# Tuning a minibinder against SsgA

The surface covered by this binder on SsgA, a sporulation protein from Streptomycetaceae, combined a largely hydrophobic C-terminal helical segment with neighbouring strands and loops. Charged side chains lay among the nonpolar ones.

Target sequence: MRGPLDRREKAEPRTAAAELTLRHILSARVSTPVPTRIGYRTDDPFAVSVEFRPPGEVPVLWVFSRELLASGLHRAVGRGDVRIWPTGKDGSATVCLAFESPAGRALFEADAVPLRIWLARTFRLVPPGSEPSHISWDAAIAALLAGGADASE

Starting binder, 93 residues: SKIKEKFEKLLSLVGNDTEVERFFIYLENMDSDDIDKMIKRTEKEIEIAEKKLKELEEEEKNKKHTEKDAKRRERIKKILTVLKLILEILKSQ

Predicted starting complex, target first:
């Protein structure tokens, strides 16, 4: 039943992903839709990923704290290069995300409801407080030591 | 400030922003017991890598070494440099 190499000896991580259209805020009057994939993996239980896929451009990936995103749905929060705050009608219909890089600051807006639904899926997969039981330190060290070689091959 | 400097050095050695950010997130969210486990695991990896490096150096004394052997040695030295920096970061918590 098991295939060659027996890759199934270790369990595959469970995931929760969603495809959204965010709005890249260019000015007070100008925004453009950006196809975006948000993701969560149970073997990386403290983090979420947001991948912006603007048409005709190289995708941009951000990885940051799940708790920061969850908090940002309710109040202005920030850590490092990532700021998140609720906005829009009734003060919470949308969520603003700001990312800072050497190239400058990029500002995005997301509808709150689909983001909350997806976050709820992540909390069902890995409840708050249970995150450490999903981490393999051996795997985390191996990822750091690979130097990106596995991703390039 | 000193912790930020160590993370910047780690990034320059690893060359992967995503993996270094993930490590930073782990440190922010783990208690001292989990960090102690990480320290012990990292110390064991250092011991393994040091033993391997010593074995390679003894093999080179006793036979003609190749360009491939030199690359193996340099890779293990880089791994040791990264592991020792990781250990410094963990112990500063």

All structures and binding effects described here were computed, and none was measured. Each mutant was compared with the parent sequence, meaning the best design up to that point.

## R to H at positions 22 and 41

These mutations were predicted to weaken the association, and the parent sequence stayed. The binder's R22 had formed a salt bridge with target D44, and its R41 with target D138. No reliable pose emerged, plausibly because histidine is shorter and mostly neutral, a poor substitute in either pairing.

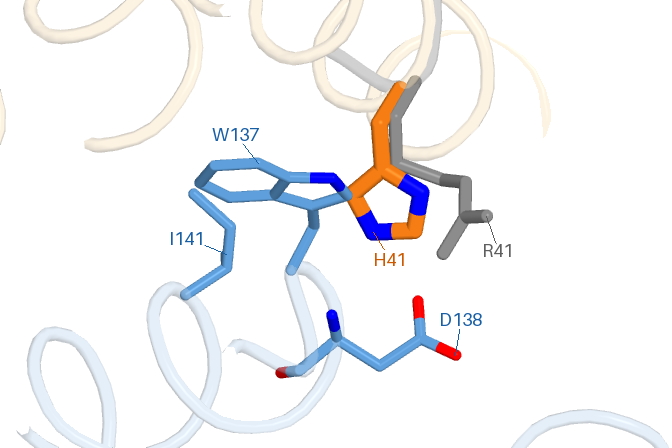
R to H at binder position 41 near target W137, D138 and I141, with the old side chain gray, the new one orange and the target blue. These views use one predicted model apiece and draw its polar contacts as dashes; some don't hold up in repeat predictions, and the text doesn't count them.

## L to V at position 11, N to H at position 29

This mutant was expected to bind more strongly and became the parent sequence. Position 11 made no consistent target contact either way. In the binder's second helix, H29 lay against target F46 as asparagine had. Ring against ring may have fitted better, but the mutations were not tested separately.

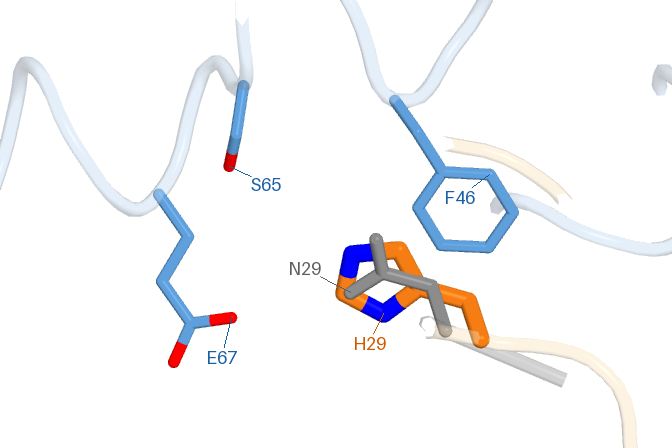
N to H at binder position 29, with target F46, S65 and E67.

## Y to M at position 26, L to F at position 83

This pair made a better predicted binder and was carried forward. The binder's M26 gave up tyrosine's hydrogen bond to target D44 and its contact with F46, but still met I135, W137 and A140. In the fourth helix, position 83 switched from target L145 to I141. Nonpolar packing apparently outweighed the lost hydrogen bond.

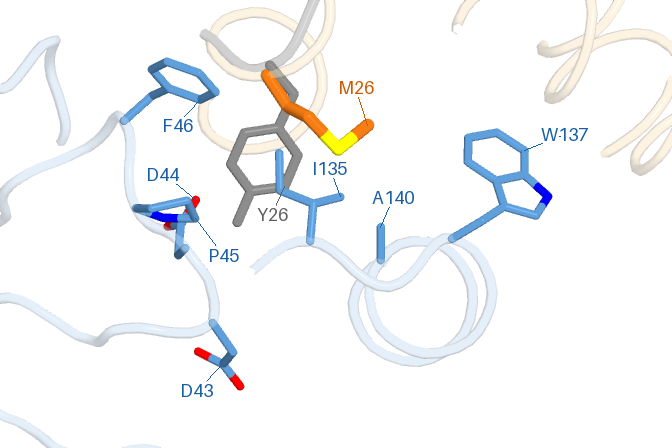
Y to M at binder position 26, with target D44, F46, I135, W137 and A140.

## F to R at position 23, M to R at 38, I to Y at 86, L to Q at 90

The model indicated a much weaker interface, with no dependable pose, and the set was dropped. All four binder residues had touched target W137, I86 only lightly, and F23 had also met L144. Surrounding that tryptophan with charged and polar groups probably disrupted a hydrophobic cluster.

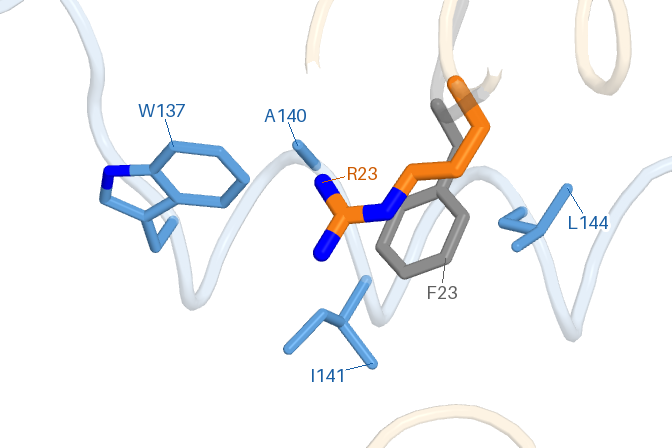
F to R at binder position 23, with target W137, A140, I141 and L144.

## E to L at position 19, R to P at 22, R to L at 41, T to D at 42

The predicted complex was far less stable, its pose uncertain, and the parent sequence stood. The binder's E19 and T42 had only grazed the target, but the arginines had supplied the salt bridges to target D44 and D138. Proline may also have distorted the second helix.

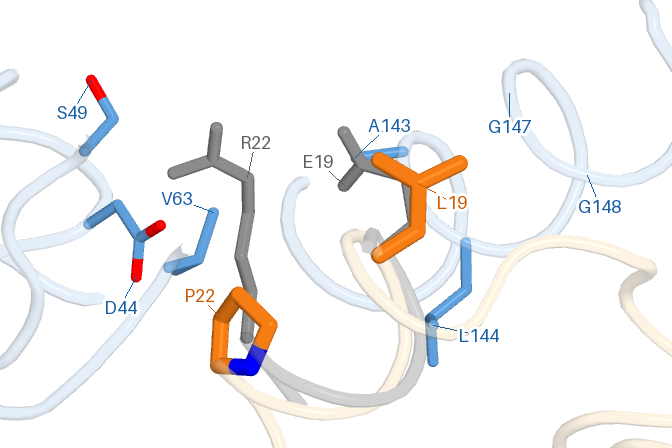
R to P at binder position 22 and E to L at 19, with target D44, V63, A143 and L144.

## V to I at position 14, E to I at 19, F to Y at 23, I to T at 25

Together these greatly weakened the predicted association and were discarded. The binder's V14 and F23 had rested on target L144, and I25 on F46, A47, V63 and F64. Hydroxyl groups at 23 and 25 may have suited those nonpolar sites poorly, though there was no trustworthy pose to check.

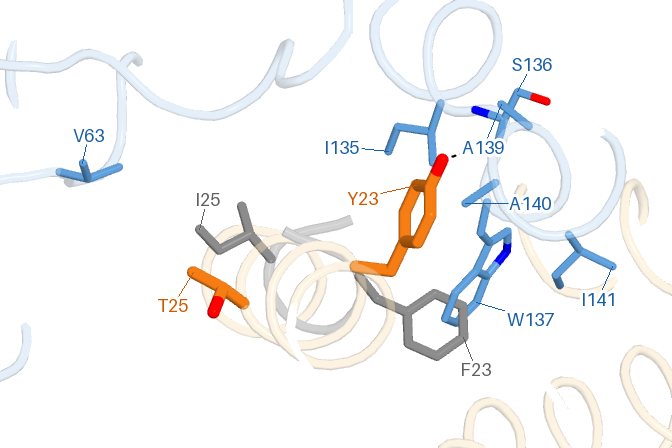
F to Y at binder position 23 and I to T at 25, with target V63, I135, W137 and I141.

## V to F at position 14, E to Y at 28, I to Y at 79, I to F at 86

This mutant was predicted to bind much more weakly and was not kept. The binder's new rings at 14, 79 and 86 all reached the target's helical segment around L144 and L145. However, binder Y28 replaced a salt bridge to target R79 with a hydrogen bond and packing, and binder F23 lost target W137. Those losses, or crowding, may have outweighed the added contact.

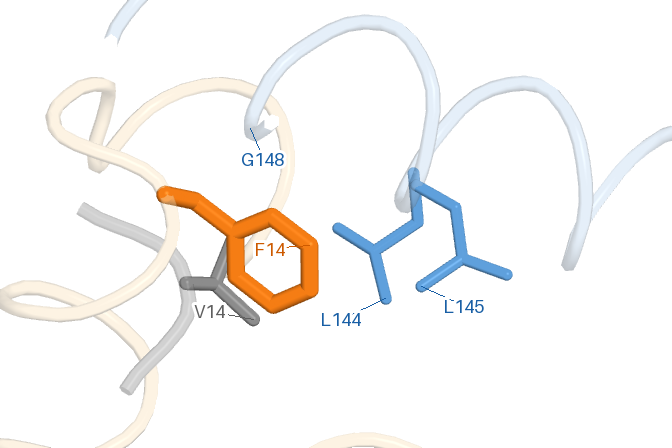
V to F at binder position 14, with target L144, L145 and G148.

## I to K at position 25, I to V at position 79

These made a far poorer predicted binder, without a credible pose, and were abandoned. The binder's I79 had no persistent target contact in the parent sequence. Suspicion therefore fell on K25, which brought a charge to the nonpolar patch around target F46, V63 and F64.

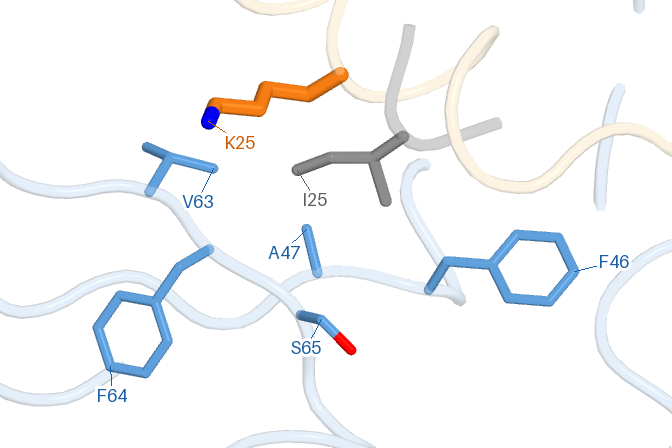
I to K at binder position 25, with target F46, A47, V63, F64 and S65.

## F to E at position 23, H to M at position 29

In the model, this pair severely weakened the interface, leaving the pose unresolved and the parent sequence in place. The binder lost the rings that had met target W137 and L144 (F23) and target F46 (H29). Burying a carboxylate at 23 was likely costly.

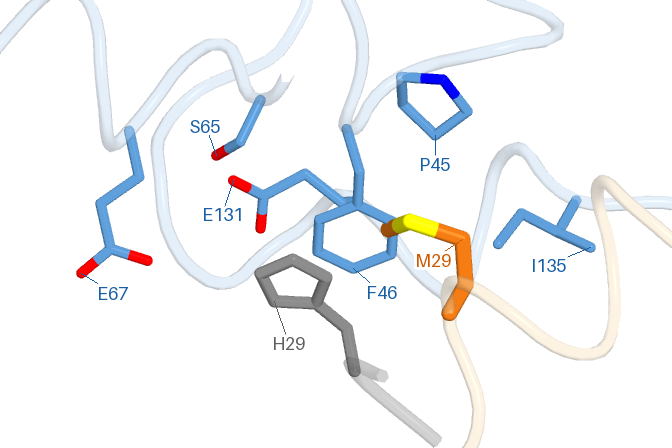
H to M at binder position 29, overlaid on the earlier design's pose, with target F46, S65 and E67.

## R to W at position 22, F to M at position 23

The computed complex was much less stable, with no convincing pose, so neither mutation was retained. Tryptophan could not replace the binder's salt bridge to target D44. Methionine stayed hydrophobic, but perhaps lacked the shape that fitted binder F23 against target W137 and L144.

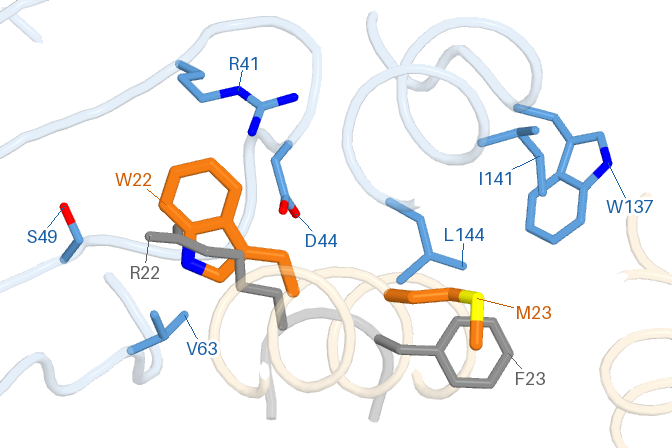
R to W at binder position 22 and F to M at 23, with target D44, V63, W137 and L144.

## V to T at position 14, R to K at 22, M to F at 38, F to Y at 83

These strengthened the predicted association and gave the new parent sequence. The binder's T14, F38 and Y83 kept their respective target partners, L144, W137 and I141. Its K22 preserved the salt bridge to target D44 without arginine's close approach to the target's own R41. Reduced repulsion may have helped, as might aromatic packing from binder F38.

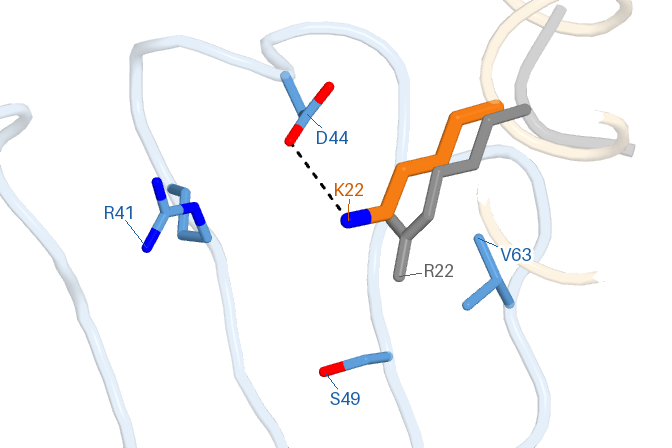
R to K at binder position 22, with target R41, D44, S49 and V63.

## E to F at position 28, H to R at position 29

Predicted binding became far weaker, no pose was reliable, and the mutant was set aside. The binder's E28 had paired with target R79, while its H29 lay on target F46 and by now hydrogen-bonded to E67. Removing the acid and adding a positive charge near target R79 probably worked against the interface.

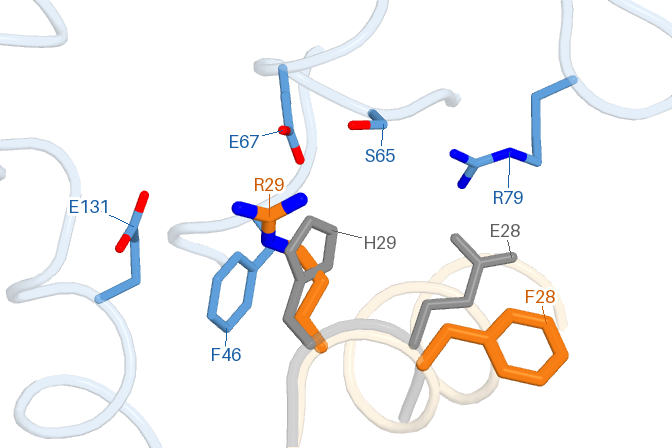
H to R at binder position 29 and E to F at 28, overlaid on the earlier design's pose, with target F46, E67 and R79.

## N to D at position 16, T to V at position 42

This pair made a poorer predicted binder and was left behind. The binder's loop position 16 brushed target G147 before and after, while position 42 traded a marginal contact with target W137 for one with I141. Other contacts came and went without clearly explaining the decline.

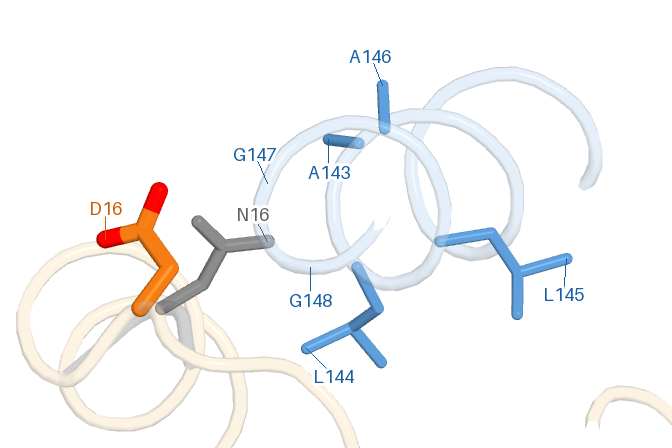
N to D at binder position 16, with target A143, L144, L145 and G147.

## T to I at position 18, E to H at 45, K to R at 71

The model gave a stronger interface, and this mutant became the parent sequence. The binder's I18 packed against target strand residues L61 and V63, which threonine had only skimmed. In the third helix, H45 hydrogen-bonded to target D138 and met I141, where glutamate had made no lasting contact. Both looked like better chemical matches, although neither was isolated. Position 71 had no steady target partner either way.

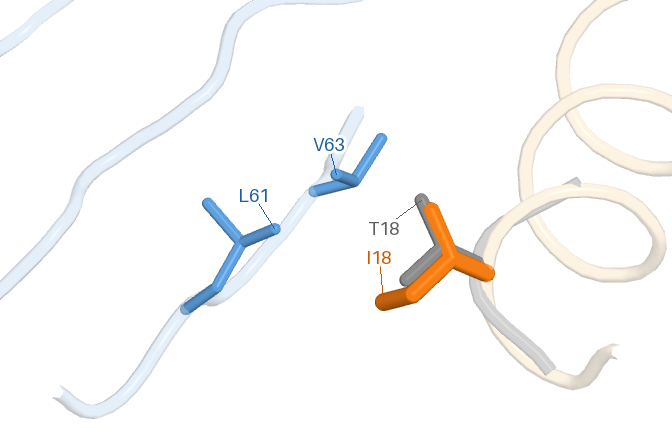
T to I at binder position 18, with target L61 and V63.

## I to E at position 18, A to Y at position 49

The modelled complex was less stable, and the parent sequence was kept. The binder's E18 still met target L61 but lost V63, and its H45 lost target I141. Position 49 had no regular target contact before or after. The result was consistent with a nonpolar preference at 18.

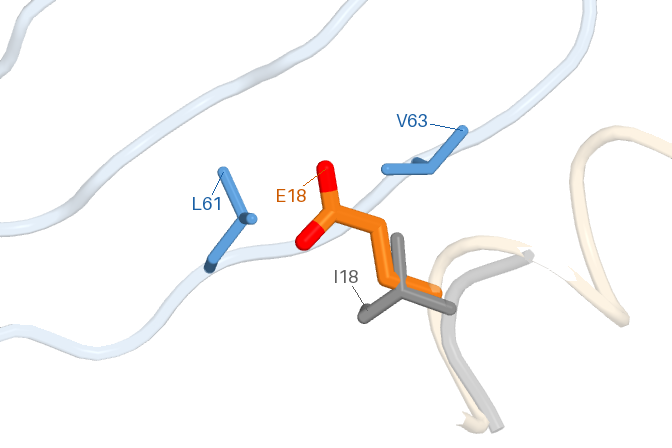
I to E at binder position 18, with target L61 and V63.

## The resulting design and what SsgA favors

The best design was the mutant that introduced I18, H45 and R71. It was predicted to bind far better than the starting binder, with a confidently modelled interface.

Final sequence: SKIKEKFEKLVSLTGNDIEVEKFFIMLEHMDSDDIDKFIKRTEKHIEIAEKKLKELEEEEKNKKHTEKDARRRERIKKILTVYKLILEILKSQ

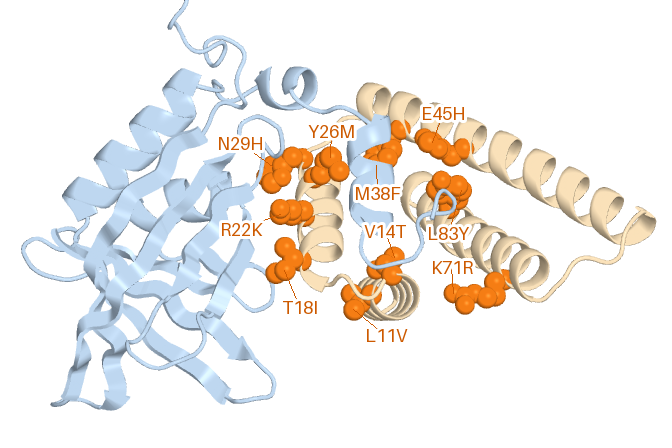
The whole final complex, with the target pale blue, the binder pale orange and side chains that differ from the start as orange spheres.

Because mutations always came in groups, individual preferences remained inferences. The predictions favored nonpolar or aromatic cover for the target's W137, I141, L144 and L145, supplied chiefly by binder F23, M26, F38 and Y83. They also favored isoleucines at binder positions 18 and 25, over target L61, V63, F46 and F64.

Around that core, the preferred binder had positive residues at 22 and 41 for target D44 and D138, and glutamate at 28 for target R79. Its histidines at 29 and 45 combined packing with hydrogen bonds to target E67 and D138.

The predictions argued against removing those salt bridges, putting charges at binder positions 18, 23 or 25, or adding several bulky rings at once. Every mutant that replaced binder F23, even with tyrosine or methionine, fared far worse in the model.